# Minibinder mutations against archemetzincin

Target, archemetzincin: MSRIHIVPINEIDPSFLSRLSLCLEERFLYEFVVEKSLTLPASSINPTRKQFFLNTIISKIQAARPGPGYVLALTHFDLYKTSHNFIFGDANEHEQVAVVSLHRLRADFYGDGPDENTLFQRTLKECVHELGHAFGLKHCYNARCVMYFSNSIYDTDSKLSYFCESCDRRSRAKTQ

Starting binder: MTNEEVREEIRIFGDFLERQLFKLHHAILKKIPAEIKDEELGDIFQAIQNRADEIKEALLEMVQ

All structures and binding outcomes here are computed predictions, with no experiments behind them.

## The helix faces at target H139, Y141 and F149

The first variant is E18N+R19M+L21I, all in binder helix 1. E18 hydrogen-bonds to target H139, R19 rests on target F149, and L21 grazes target Y141. The variant is predicted to associate far less readily than its parent, the starting sequence. No reliable bound structure emerges, so the effects of the mutations cannot be separated.

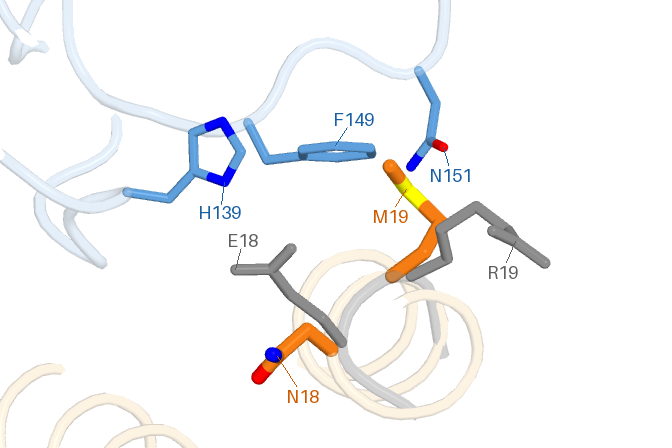
R19M and E18N laid onto the parent's pose, with old side chains gray, new ones orange, and target H139, F149 and N151 blue. Each close-up shows one of several predicted models, with close polar atoms joined by dashes; the text goes by what most predictions agree on, which may be fewer bonds.

In F22V+K37D+F45E, binder F22 starts out nestled against target H139, C140, Y141, Y148 and F149. Binder K37, in the loop, has no steady partner, while F45 in helix 2 leans on target Y141. With these mutations, predicted binding weakens sharply. The binder has no clear placement, plausibly because two aromatic rings leave the interface.

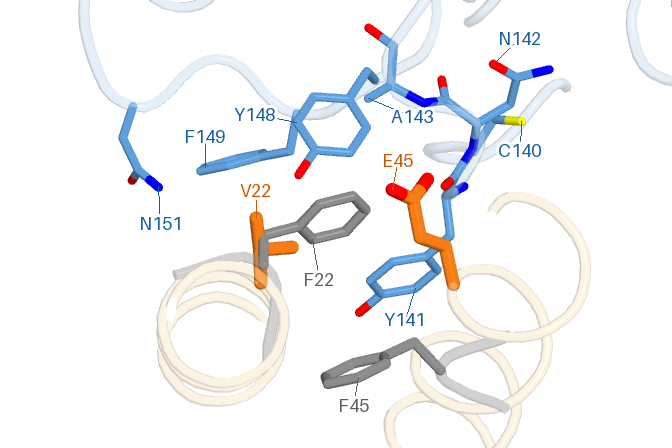
F22V and F45E laid onto the parent's pose, near target Y141, Y148 and F149.

K23R replaces a helix 1 lysine that only brushes target N151. The binder is expected to be on par with the parent sequence, which is kept. Arginine, also long and positive, makes the same marginal contact.

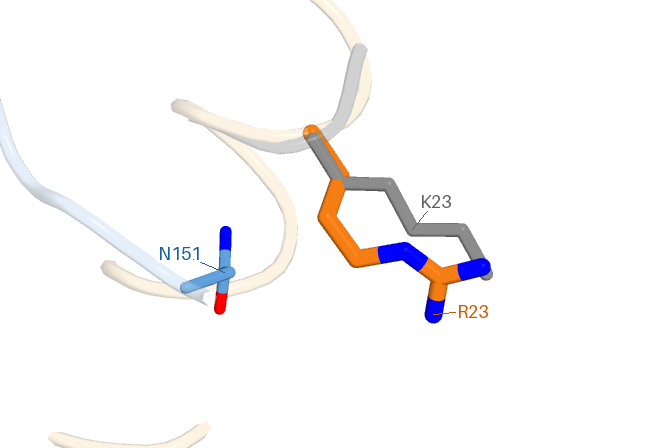
K23R beside target N151.

R19D reverses the charge of the binder residue lying on target F149. The prediction flags it as probably looser than the parent sequence. Aspartate still meets that ring, but a carboxylate may be a poor neighbor for an aromatic surface, and aspartate also tends to destabilize helices.

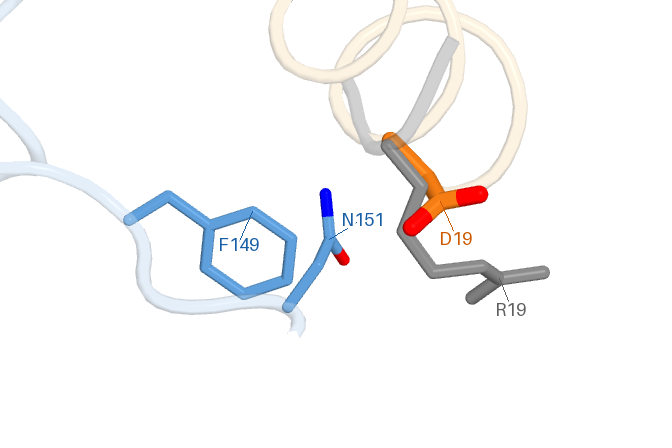
R19D with target F149 and N151.

## Helix 1 near target Y148

H26G removes a binder side chain that lightly touches target Y148 and D155. By prediction, it may render the binder more potent at binding, and it is carried into the parent sequence. G26 keeps only a faint contact with target Y148. Relief of crowding is possible, but the contacts do not explain the gain.

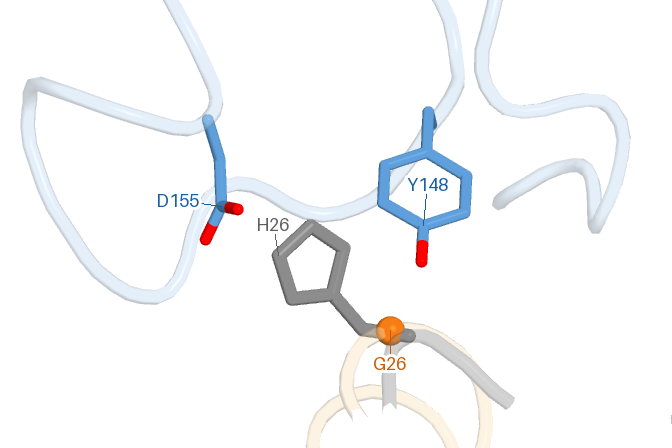
H26G with target Y148 and D155.

F22L replaces the binder ring that sits among target H139, C140, Y141, Y148 and F149. The modelled variant associates far less readily than the parent sequence and has no dependable pose. Since leucine is also hydrophobic, the site probably needs the breadth and flatness of the ring.

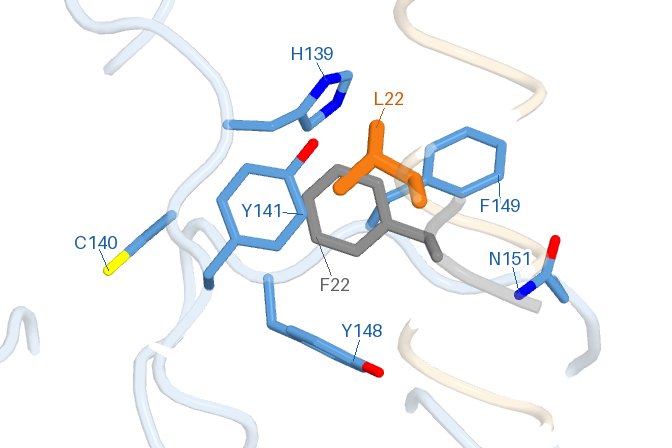
F22L among target H139, C140, Y141, Y148 and F149.

## The target loops from K138 to F149

E18N+R19L+Q49S spans both binder helices. E18 and Q49 lie against and hydrogen-bond to target H139 and Y141, respectively, and R19 covers target F149. With these mutations, computed binding weakens greatly. Binder L19 keeps its contact, but N18 and S49 merely skim target Y141. The shorter polar side chains probably cannot reach far enough to make the hydrogen bonds.

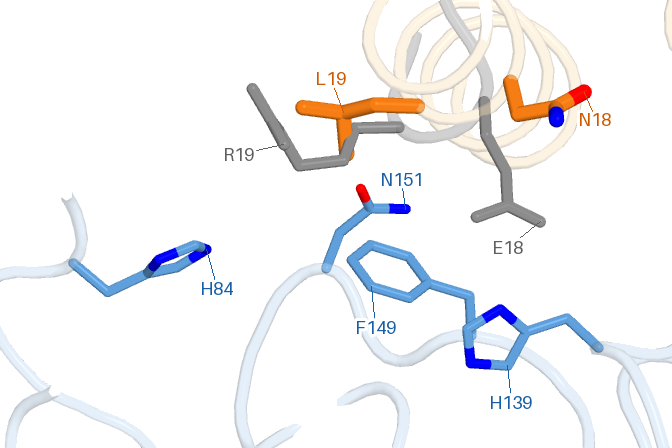
R19L and E18N with target H84, H139, F149 and N151.

I12M+F22L+D53E changes the binder's central ring along with I12 and D53, which in this parent graze target S83 and K138. The binder is predicted to be much looser than the parent sequence. Its pose shifts: M12 has no steady partner, and L22 misses target C140 and Y148. Binder R19 leaves target F149, and binder H25 and Q49 lose their hydrogen bonds to target Y148 and Y141. Target K138 gains a salt bridge from binder D15 and packing from binder E53 and E18, and E18 bonds to the backbone of target H139, but these apparently do not compensate.

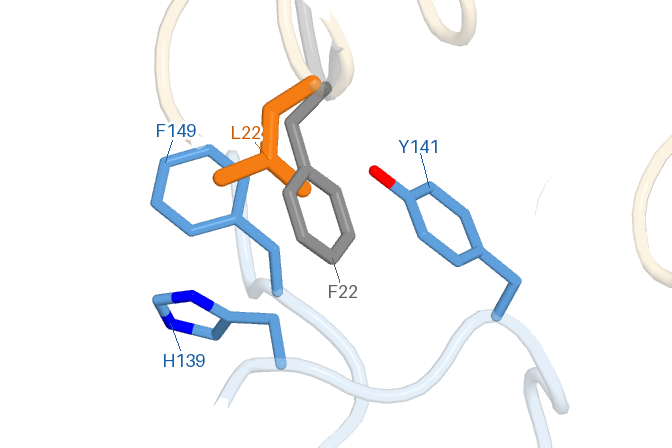
F22L with target H139, Y141 and F149, the old binder laid onto the new pose.

F22M+Q46L+Q49T alters the same ring and two helix 2 glutamines that press on target Y141, Q49 also through a hydrogen bond. It is flagged in the predictions as probably far looser than the parent sequence. No convincing complex forms. Flexible methionine may be a poor substitute for a ring, though the other mutations could also matter.

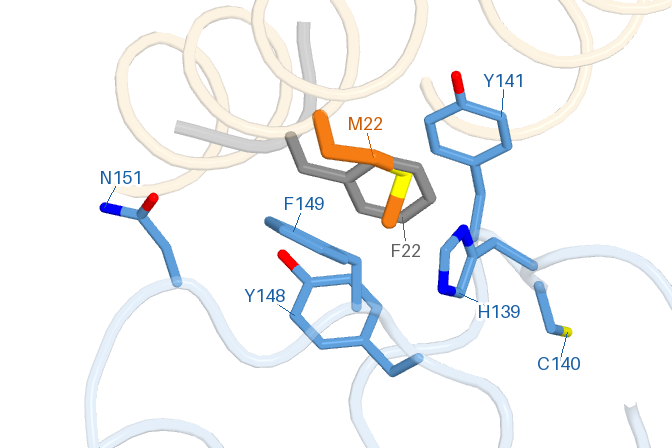
F22M among target H139, C140, Y141, Y148 and F149.

## Along helix 1 and across to helix 2

E9A changes a helix 1 glutamate with no lasting target contact. It may leave the binder equally potent in predicted binding, and it is not carried forward. Alanine also stays clear of the target, which likely explains the indifference.

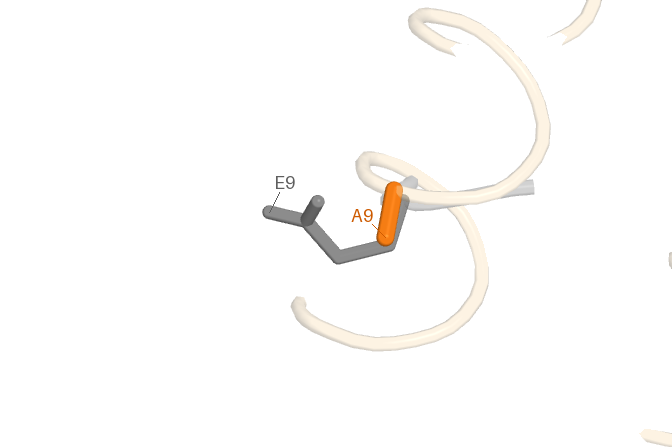
E9A, with no target residue close enough to draw.

L21K+F22M+L29V replaces the central ring and two binder leucines that brush target Y141 and A143, respectively. This variant is expected to associate far less readily than the parent sequence. Its position on the target is uncertain. Loss of the ring is again a suspect, although it is not isolated here.

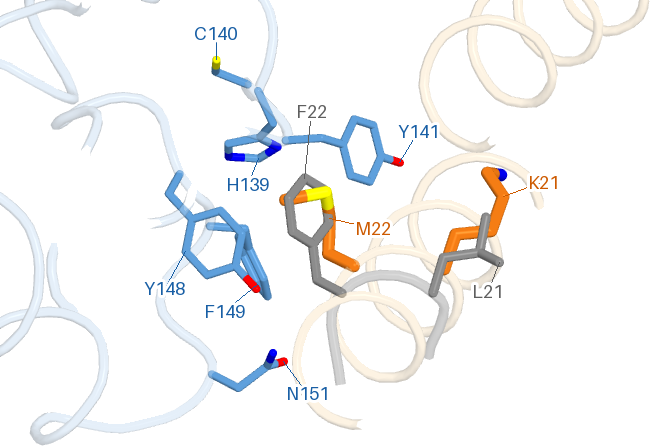
F22M and L21K near target H139, Y141, Y148 and F149.

G42D+F45W+D53E lies wholly in helix 2, where G42 grazes target Y141, F45 rests against it, and D53 just reaches target K138. With these mutations, modelled binding weakens severely. No trustworthy pose results, perhaps because added bulk and charge crowd the target tyrosine.

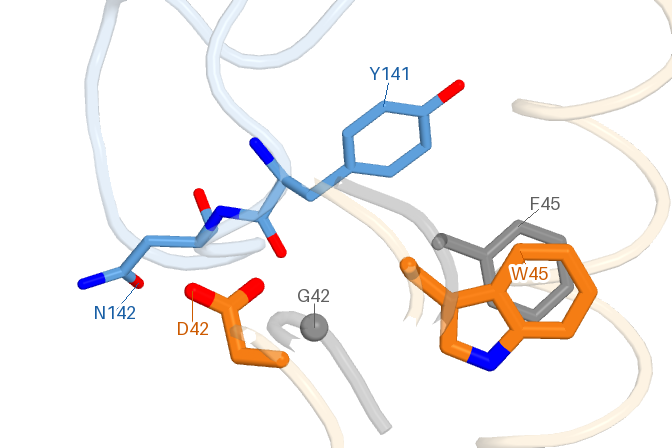
G42D and F45W laid onto the parent's pose, beside target Y141 and N142.

## Side chains around target H139, Y141 and N151

E18V replaces the binder glutamate that lies along target H139 and hydrogen-bonds to it. The computed outcome is a binder likely much looser than the parent sequence. Valine scarcely reaches the histidine, while binder I12 and D15 settle onto target S83 and H84. A short, nonpolar side chain cannot make the hydrogen bond, and that loss probably outweighs the new contacts.

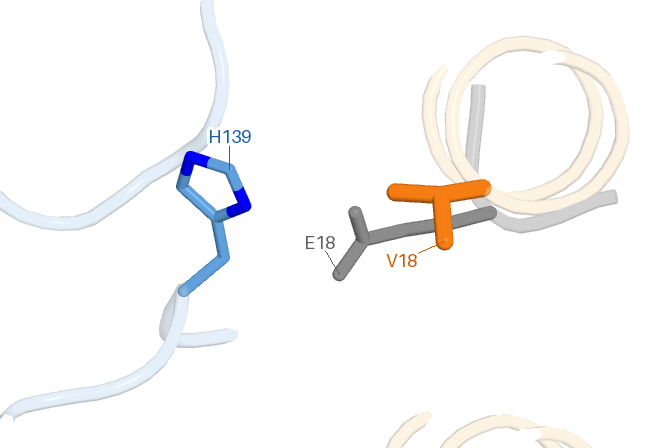
E18V beside target H139.

F45W enlarges the binder ring resting on target Y141. The prediction marks it as probably far looser than the parent sequence. Tryptophan still lies on the tyrosine, and binder Q46 gains a hydrogen bond to that residue's backbone. The contacts do not explain the drop, though the larger ring may fit awkwardly.

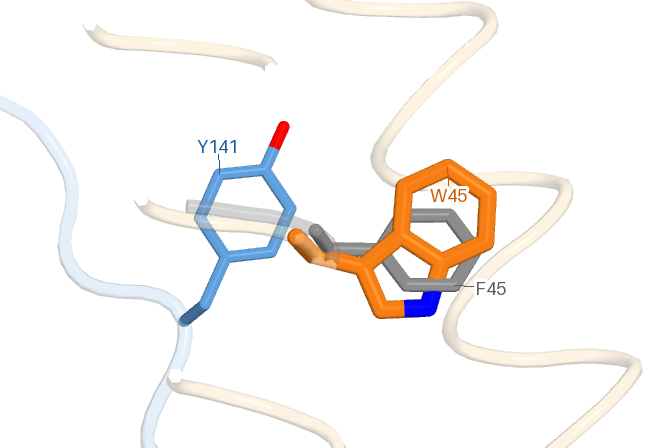
F45W beside target Y141.

R19A trims the binder arginine on target F149. It may leave the binder as potent as the parent sequence in predicted binding, and it is not adopted. Alanine still meets the ring, and its backbone hydrogen-bonds to target N151. The positive charge thus seems dispensable, suggesting that R19D suffers from what aspartate introduces.

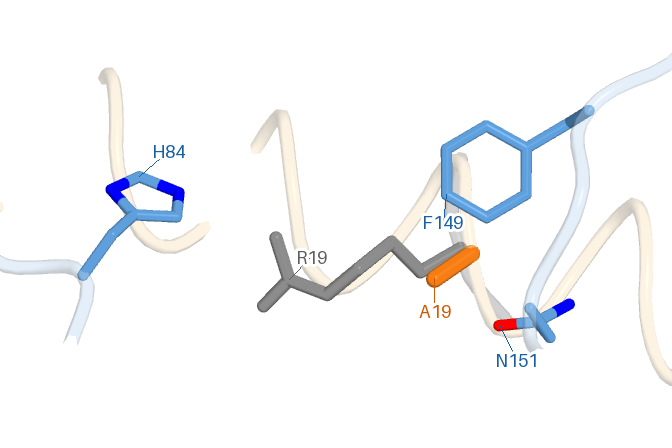
R19A with target H84, F149 and N151.

In K23A+G42A+M62L, binder K23 and G42 begin with glancing contacts to target N151 and Y141, while M62 in helix 2 has no steady one. With these mutations, predicted binding improves, and all three join the parent sequence. Binder A42 now sits against target Y141, and binder I12 against target S83, while A23 stays marginal and L62 makes no steady contact. The methyl at position 42 may fill a gap and steady the helix, but no variant tests it alone.

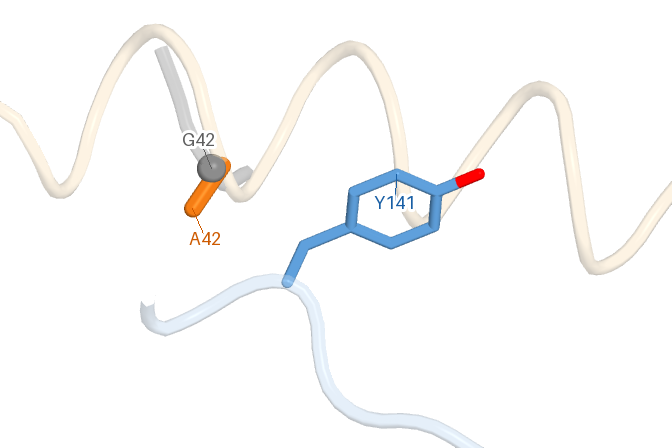
G42A beside target Y141.

E18Y+R19L+H25V changes three polar residues of helix 1. E18 hydrogen-bonds to target H139. R19 rests on target F149 and now bonds to target H84 and, through its backbone, target N151. Binder H25 lies against target Y141 and Y148, hydrogen-bonding to the latter. The binder is predicted to be far looser than the parent sequence. No reliable pose remains, plausibly because several side-chain hydrogen bonds go at once.

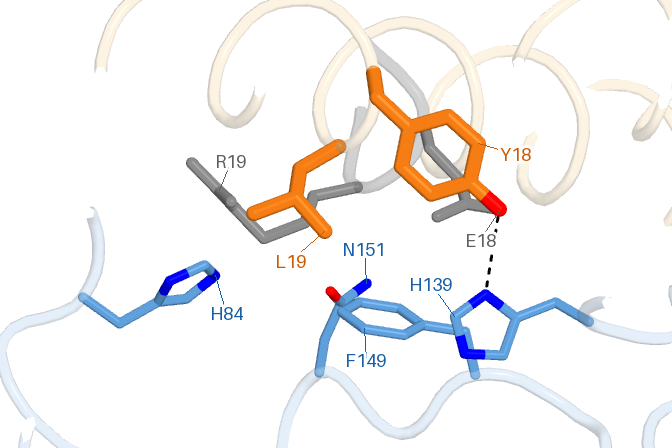
R19L and E18Y with target H84, H139, F149 and N151.

## The whole interface

The best design is K23A+H26G+G42A+M62L. Its interface is modelled with confidence, and it is predicted to bind better than the starting binder.

Final sequence: MTNEEVREEIRIFGDFLERQLFALHGAILKKIPAEIKDEELADIFQAIQNRADEIKEALLELVQ

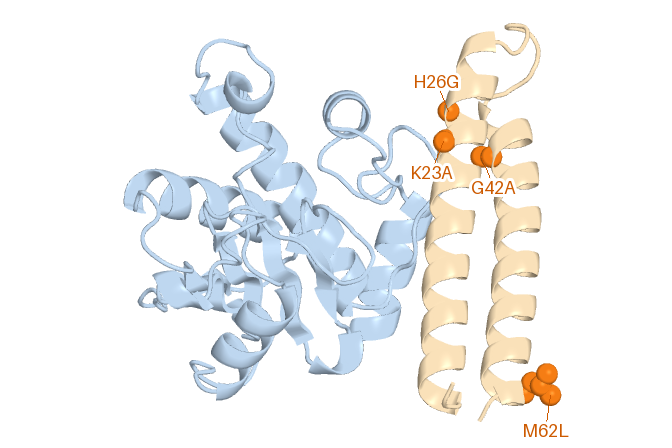
The final complex, with the target pale blue, the binder pale orange, and side chains that differ from the start as orange spheres.

The predictions favor a binder that surrounds target Y141 and its neighboring loop residues with both helices. On helix 1, they favor phenylalanine at 22 and a glutamate at 18 that can hydrogen-bond to target H139. On helix 2, they favor phenylalanine at 45. Binder H25, Q46 and Q49 add packing or hydrogen bonds at target Y141 and Y148, and binder D53 forms a salt bridge with target K138, although none of these is tested alone.

The predicted gains come with small side chains at the edge of this core: glycine at binder position 26 and, as part of a combination, alanine at 23 and 42. Position 19 accepts arginine or alanine. The predictions argue against aspartate at 19, replacing the ring at 22, shortening the glutamate at 18, and enlarging 45 to tryptophan.